User: A phenylalanine sits in a loop of my target, with binder side chains gathered around it. The target is glycine N-acyltransferase-like protein 1 isoform X2, from Boreoeutheria, or possibly one domain of it.

Target sequence: MLRIIALWKAVWKFLRELETELPFDPATPLLVRGEEKVQGNDLNLHRPIQEMTDNMDSYTNVYHMFSKEPQKSQEVLKNCEIINWKQRFQIQGLQESLGEGIRAAAFSKSVKVEHSTAVLLVTEDILKLNASSESKFGSCAETGHPDDDFESETPNFNYAQLAVSYSGLVNDNWKRGRNERSLRFIKRCIQDLPAACMLGPEGVPVSWVTMDPSCEVGMAYSMEKYRRTGNMARVMVRYMKYLRQKNIPFYLSVREENEYSRRFVQQLGFFEASCEWHQWICYPQNLVPF

Starting minibinder, 79 residues: MKIPNANLYLIYSSKKYIHIEFRDGDIKFYKVENGIPIPLSKKEIKATLLILLDYKEELRFLGFDIYLENGELKLEQIR

Computed backbone of the complex, before any changes:
């Protein structure tokens, strides 16, 4: 499969000279993903788009980046119009080597940078280069009988989609949350993306998991009374089965010191990637929390 | 599931970049030079897709995929 793709790339490169035209002279670009945050908010229809965004909302203001020449990124990061340095925002990526350029660009603009890392955990689904994403059935061909065992209900515990009405519960139990911006962010995640839970005997969620717009699986939590009951594993197995059936890519990050979570997700079929997950949170001088 | 609108940029310098806009299932390609956007021609789109093919794994991590369908390169937003 990979060898066929490499041959096809060679054929396409040859044909490019016959039916293509480069937009710019050849060079190694910085690859950046940004999300459009304007949703046509009726509450602010009379304001410019820039005024409709929340410059303090670093949960939403996120750029994802990759470069084949990260050591040369400083001038682009400093001077391109794509990155808005006048807001609180994050840069996320897999390359520690971007950090020097980010810090230098931020320093030139009086922007504080907080860098954190985490263990990146993935399954084969996200890292495959072949045409598996073109399959209608996804990558769950060898699910076997373990899913059936985890799909067995215990009395009074039921798997369900997490309702958006429980966004407050999720927010109150998220270390990085517990504020109005995180609540707004969590509502959007639960409304727009897959979220799952185990309902306990009282009919309320006792274990849950969500996904953010970057397809990071997170905010996973079990109520203290129901920990060590297997409920989180039951949620995760069914949740991952659903994501695979829908061909939704997923990954997660765990702090290096959280050995329990690292071992738990490895038992679910995740493995630790060779690269770390990186986050640079950027605070303009007038928007620093202290 | 609702896939959010997204933007993919190939930044060559502070003043030269390609902007690929994903909005409500539609994809638009621009070259931007000195802040002035110009839609890419069909030949320029083909060149851009060939460039992106070399980044398939990175694109998948960024929430996009590029693949061959019926003899044509297709760029798709998957998250």
């Amino acid at each position: 499969m990979l060898r066929i793709i490499a041959l096809w790339k060679a054929v396409w490169k040859f044909l490019r000279e016959l039916e293509t035209e480069l937009p710019f002279d050849p060079a190694t670009p910085l690859l950046v993903r940004g999300e459009e945050k304007v949703q046509g908010n009726d509450l602010n229809l009379h304001r410019p788009i820039q005024e409709m965004t929340d410059n303090m909302d670093s949960y939403t203001n996120v750029y994802h980046m990759f470069s084949k020449e990260p050591q040369k990124s400083q001038e682009v990061l400093k001077n391109c119009e794509i990155i808005n340095w006048k807001q609180r925002f994050q840069i996320q990526g897999l390359q520690e080597s971007l950090g020097e350029g980010i810090r230098a660009a931020a320093f030139s603009k009086s922007v504080k940078v907080e860098h954190s890392t985490a263990v990146l955990l993935v399954t084969e689904d996200i890292l495959k280069l072949n045409a598996s994403s073109e399959s209608k059935f996804g990558s769950c061909a060898e699910t076997g009988h373990p899913d059936d065992d985890f799909e067995s209900e215990t009395p009074n515990f039921n798997y369900a989609q997490l309702a958006v009405s429980y966004s407050g519960l999720v927010n109150d139990n998220w270390k990085r949350g517990r504020n109005e911006r995180s609540l707004r962010f969590i509502k959007r995640c639960i409304q727009d993306l897959p979220a799952a839970c185990m309902l306990g005997p009282e009919g309320v969620p006792v274990s849950w998991v969500t996904m953010d717009p970057s397809c990071e699986v997170g905010m996973a939590y079990s109520m203290e009374k129901y920990r060590r009951t297997g409920n989180m594993a039951r949620v995760m197995v069914r949740y991952m089965k659903y994501l695979r059936q829908k061909n939704i890519p997923f990954y997660l990050s765990v702090r290096e010191e959280n050995e329990y979570s690292r071992r738990f997700v490895q038992q679910l079929g995740f493995f630790e990637a060779s690269c770390e997950w990186h986050q640079w949170i950027c605070y303009p001088q007038n928007l620093v929390p202290f | 599931m609702k896939i959010p609108n997204a933007n993919l940029y190939l930044i060559y310098s502070s003043k030269k970049y390609i902007h690929i806009e994903f909005r409500d299932g539609d994809i638009k390609f621009y070259k931007v030079e000195n802040g002035i956007p110009i839609p890419l021609s069909k030949k320029e789109i083909k060149a851009t897709l060939l460039i992106l093919l070399d980044y398939k794994e990175e694109l998948r991590f960024l929430g996009f995929d590029i693949y061959l369908e019926n003899g044509e390169l297709k760029l798709e937003q998957i998250r």

How should I read this interface?

Advisor: As a prediction, since every structure and outcome here is computed and none is measured. That phenylalanine is target Phe24, in a loop met by the binder's sheet and helix. The binder's first strand pairs with the target strand around Leu30 and Val32, while the end of its helix reaches toward target Arg33 and Ile126. Each mutant is compared with the current lead, initially the starting design.

User: Do Lys2Tyr and Leu68Trp together undermine what the binder already does well?

Advisor: No, the mutant keeps pace in predicted binding. Binder Lys2, in the opening loop, rests against target Asp192, which tyrosine only grazes. Binder Leu68, on a strand, meets target Trp8 and Trp12, whereas tryptophan finds no lasting partner. Binder Arg60 also loses its hydrogen bond to the backbone of target Asp125. These contacts may be dispensable, though the mutations are not separated. Neither is kept.

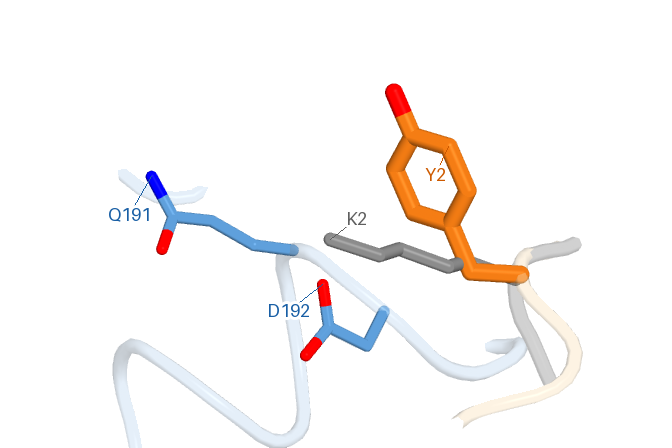
Lys2Tyr beside target Gln191 and Asp192, with the old side chain gray, the new one orange and target residues blue. These views use one predicted model apiece and draw its polar contacts as dashes; the text counts only contacts that most of the models share.

User: Is there any binding benefit from Phe61Lys?

Advisor: None. It is a major predicted liability. Binder Phe61, near the end of the helix, nestles among target Leu94, Leu120, Ile126 and Tyr251. Lysine retains only Leu94, and neighboring binder Arg60 shifts its backbone partner from target Asp125 to Ile126. The likely problem is that a slender, charged chain cannot replace a broad ring in a hydrophobic pocket. Phe61 stays.

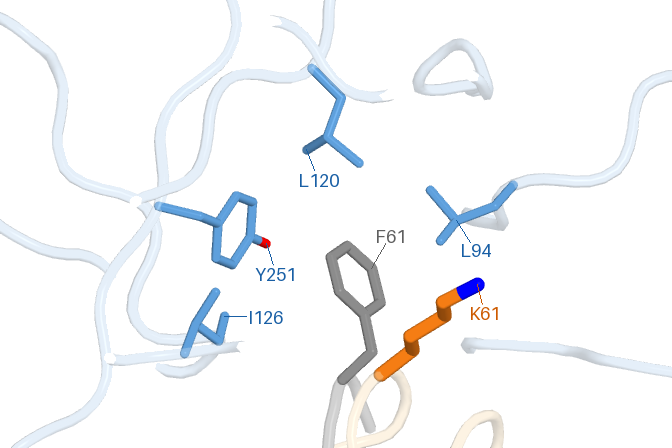
Phe61Lys with target Leu94, Leu120, Ile126 and Tyr251.

User: Does Tyr12Leu leave binding intact?

Advisor: Yes, predicted binding is essentially untouched. Binder Tyr12, on the first strand, lies against target Phe24, Ala27 and Pro29, while leucine reaches only Phe24. The binder also shifts position: its Lys16 and Lys31 leave Phe24, but its Ile51 arrives there and its Leu59 meets target Leu31. That rearrangement may offset the smaller side chain. The current lead is unchanged.

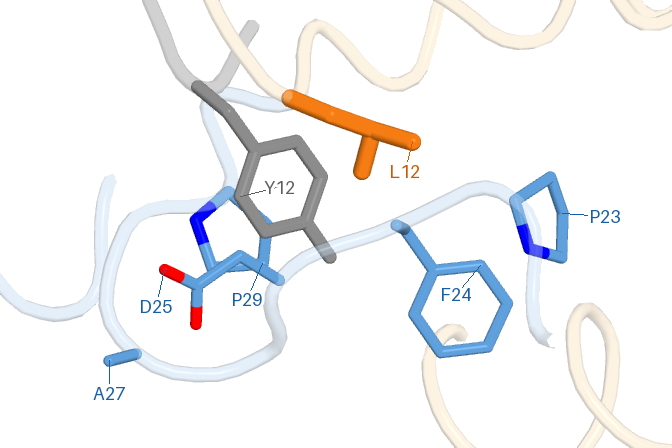
Tyr12Leu with target Pro23, Phe24, Asp25, Ala27 and Pro29.

User: Does Ile11Val undermine the current lead's hold on the target?

Advisor: No, it builds on it, with better predicted binding. Binder Ile11, on the first strand, forms a backbone hydrogen bond with target Leu30 and touches Leu30, Val32, Val76, Cys80 and Ile82. Valine preserves the hydrogen bond but nestles only against Val76, so the contacts alone do not explain the gain. Valine is also branched and suits strands, and being shorter it may let the paired strands settle more comfortably. This mutant becomes the current lead.

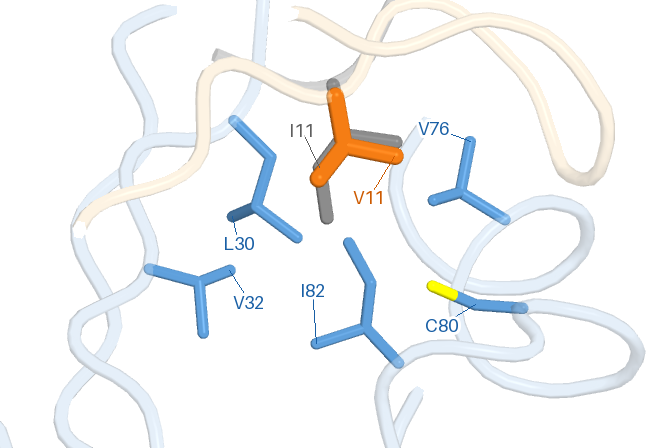
Ile11Val with target Leu30, Val32, Val76, Cys80 and Ile82.

User: Any binding benefit from His19Gln with Ala47Ser?

Advisor: None. The pair is predicted to be a serious liability. Binder position 19, on the second strand, only brushes target Leu45 with either side chain. Binder Ala47, in the helix, sits against target Thr20 and Leu22. Serine keeps Leu22 and adds a hydrogen bond to the backbone of target Glu21. A hydroxyl may be awkward in this close fit, or glutamine may disturb the binder's sheet, but the blame cannot be assigned. Both are dropped.

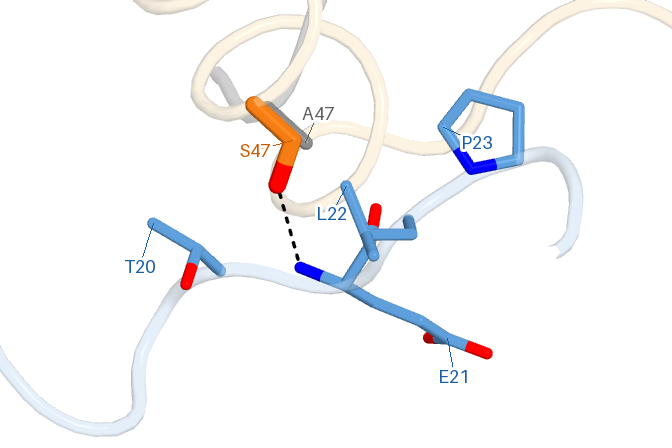
Ala47Ser with target Thr20, Glu21, Leu22 and Pro23.

User: With Val11 now in place, does Tyr12Leu leave binding intact?

Advisor: No, this time it severely impairs predicted binding. The tyrosine's contacts with target Phe24, Ala27 and Pro29 give way to a faint touch on Phe24 and Asp25. Binder Ile18 and Leu40 also lose target Pro23, and binder Lys31 loses Phe24. The ring seems to help seat this whole loop, and the shift that may have compensated earlier is not seen here. A mutation tolerated in one background can be costly in a nearly identical one. Tyr12 stays.

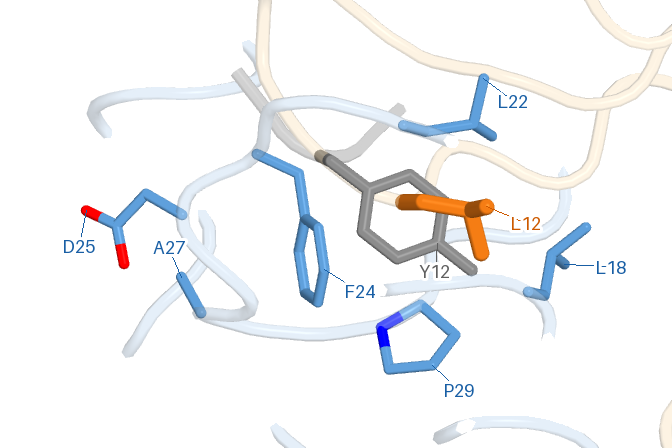
Tyr12Leu in the Val11 background, with target Leu22, Phe24, Asp25, Ala27 and Pro29.

User: Does Ala47Leu undermine what the current lead does well?

Advisor: Yes, it undermines predicted binding badly. Alanine fits against target Thr20 and Leu22, yet the larger leucine hardly reaches Leu22. Binder Lys43 loses target Thr20 and its backbone hydrogen bond with Glu21, and binder Leu40 loses Pro23. The extra bulk probably pushes the helix and target loop apart. Alanine is retained.

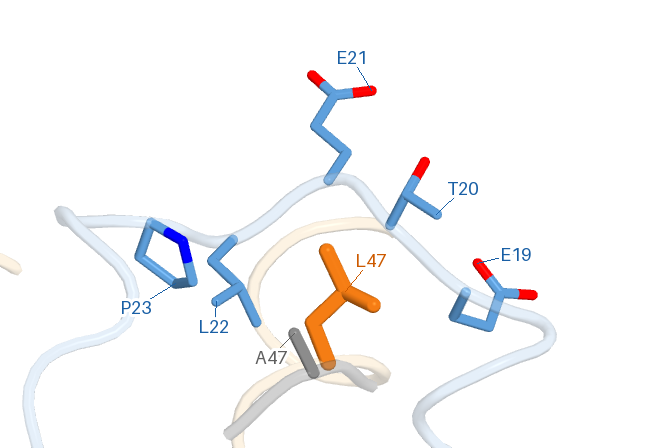
Ala47Leu with target Glu19, Thr20, Glu21, Leu22 and Pro23.

User: Is there any binding benefit from Glu44Asp?

Advisor: None. It is a predicted liability, though a milder one. Binder Glu44, in the helix, lies along target Glu21 and Pro23, despite sharing Glu21's negative charge. Aspartate escapes that close approach and keeps only Pro23, but the backbone hydrogen bond between binder Lys43 and target Glu21 disappears. Glutamate's reach and greater liking for helices may outweigh the repulsion. Glu44 remains.

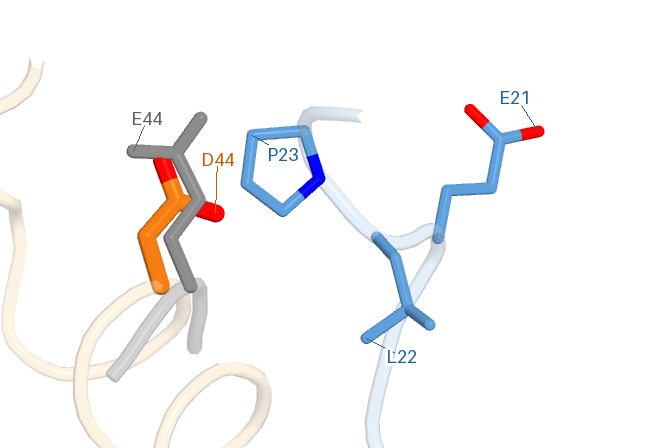
Glu44Asp with target Glu21, Leu22 and Pro23.

User: Does Leu10Trp leave binding intact?

Advisor: No, predicted binding falls sharply. At this first-strand position, leucine and tryptophan both touch target Pro29 and Leu31. The losses appear elsewhere: binder Phe61 slips from target Leu120 and Ile126, and binder Leu62 no longer rests against Arg33. The bulky ring plausibly displaces the end of the helix from its pocket. Leu10 is kept.

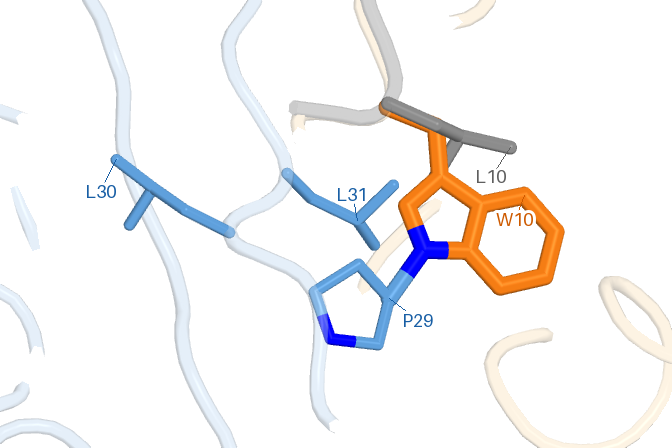
Leu10Trp with target Pro29, Leu30 and Leu31.

User: Does Tyr17His undermine the interface?

Advisor: No, it keeps pace in the predictions. Binder Tyr17, on the second strand, leans on target Glu81 and Ile82 and hydrogen bonds to Glu81. Histidine keeps both neighbors without that bond, and binder Phe61 picks up target Phe66. A ring seems sufficient here, with the hydrogen bond adding little. The current lead keeps tyrosine.

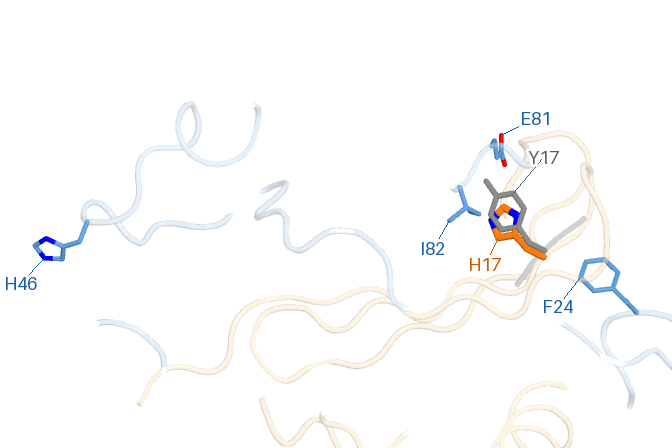
Tyr17His with target Phe24, His46, Glu81 and Ile82.

User: Any binding benefit from Tyr12Ile?

Advisor: None. The predicted penalty is large. Isoleucine holds on to target Phe24 but gives up the tyrosine's contacts with Ala27 and Pro29. Binder Tyr55 gains Pro29 and binder Val11 gains target Leu30, evidently without making up the difference. As with leucine in this background, hydrophobicity alone seems a poor substitute for a long, flat ring. The mutation is discarded.

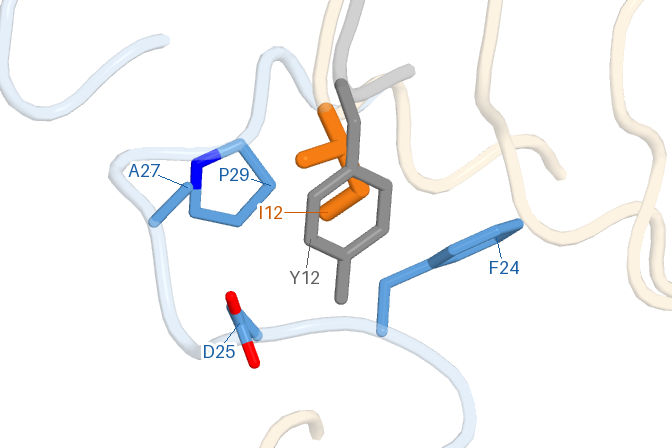
Tyr12Ile with target Phe24, Asp25, Ala27 and Pro29.

User: Does Tyr67Leu leave binding intact?

Advisor: Yes, it is predicted to be about the same. Binder Tyr67, on a later strand, touches target Ser132, while leucine has no consistent contact. Binder Lys56 also lets go of target Leu129. This edge of the interface apparently contributes little, and the current lead stands.

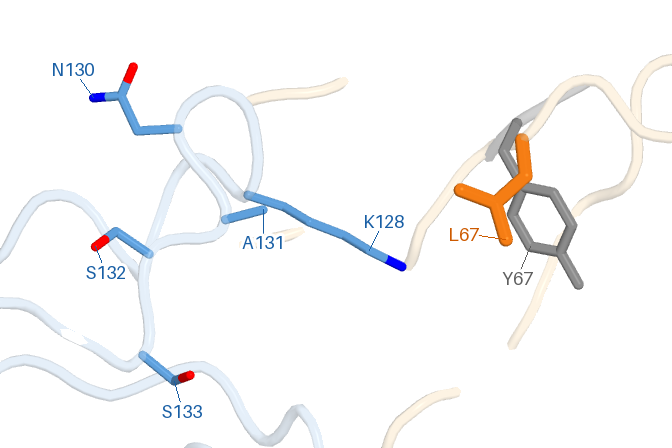
Tyr67Leu with target Lys128, Asn130, Ala131, Ser132 and Ser133.

User: Do Asn7His and Asp54Ser together undermine the current lead?

Advisor: No, they build on it, improving predicted binding. Binder position 7, on the first strand, keeps its backbone hydrogen bond with target Gly34. In the current lead, helix residue Asp54 forms a salt bridge with target Lys9, and its backbone hydrogen bonds to target Lys68. Serine gives up Lys9 but keeps the bond to Lys68, and binder Lys2 regains target Asp192. These contacts offer no clear explanation, and neither mutation can be credited alone. Both enter the current lead.

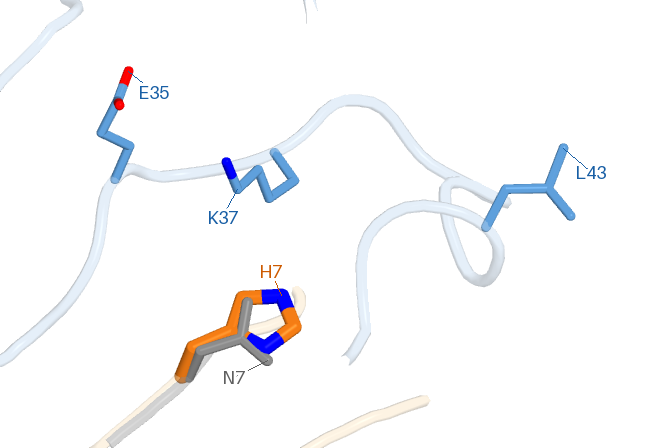
Asn7His with target Glu35, Lys37 and Leu43.

User: Is there any binding benefit from Leu62Met?

Advisor: Yes, a predicted benefit. Binder Leu62, at the end of the helix, touches target Arg33, His64 and Phe66, and its backbone hydrogen bonds to Arg33. Methionine keeps that bond and the Arg33 and His64 contacts, while trading Phe66 for Leu31 and Met65. Nearby, binder Leu8 meets target Leu31 and binder Arg60 settles against Ile126. The flexible, unbranched chain probably follows the target's sheet more closely than leucine can. It is carried forward.

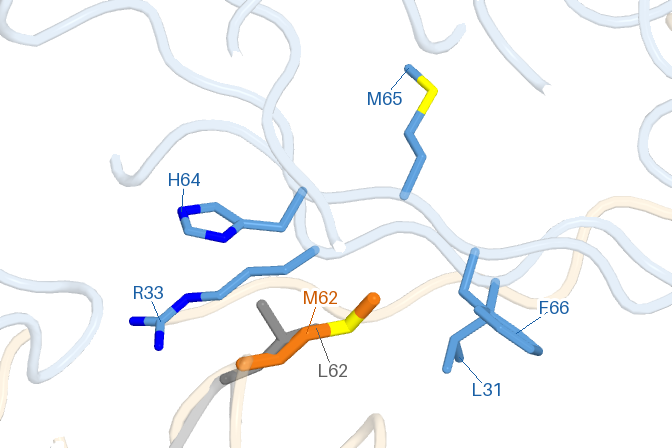
Leu62Met with target Leu31, Arg33, His64, Met65 and Phe66.

User: Which design comes out best overall?

Advisor: The one combining Asn7His, Ile11Val, Asp54Ser and Leu62Met. Its predicted binding is far better than the starting design's, and its interface is modelled with confidence.

Final sequence: MKIPNAHLYLVYSSKKYIHIEFRDGDIKFYKVENGIPIPLSKKEIKATLLILLSYKEELRFMGFDIYLENGELKLEQIR

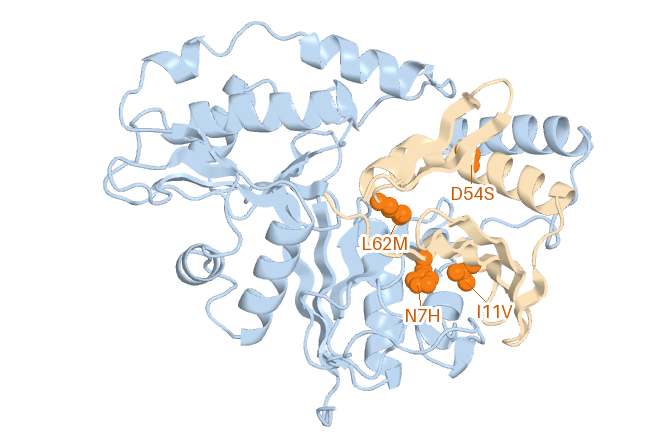
The final complex, with the target pale blue, the binder pale orange and side chains that differ from the start as orange spheres.

User: So what does this target want from a binder?

Advisor: The predictions favor a strand paired through binder positions 7, 9 and 11 with target Gly34, Val32 and Leu30. Along it, they prefer compact valine at 11, moderately sized leucine at 10, and tyrosine at 12 to span the target's Phe24 loop. His7 and Ser54 are supported only as a pair.

On the binder's helix, they favor phenylalanine at 61 for the pocket of target Leu94, Leu120, Ile126 and Tyr251, and flexible methionine at 62 against the target's sheet. Small alanine at 47 and glutamate at 44 appear to keep the helix close to target Glu21 through Pro23. Binder positions 17 and 67 look more forgiving.

They argue against charge at 61, extra bulk at 10 or 47, shortening Glu44, and replacing the ring at 12 with a branched aliphatic chain, especially alongside Val11.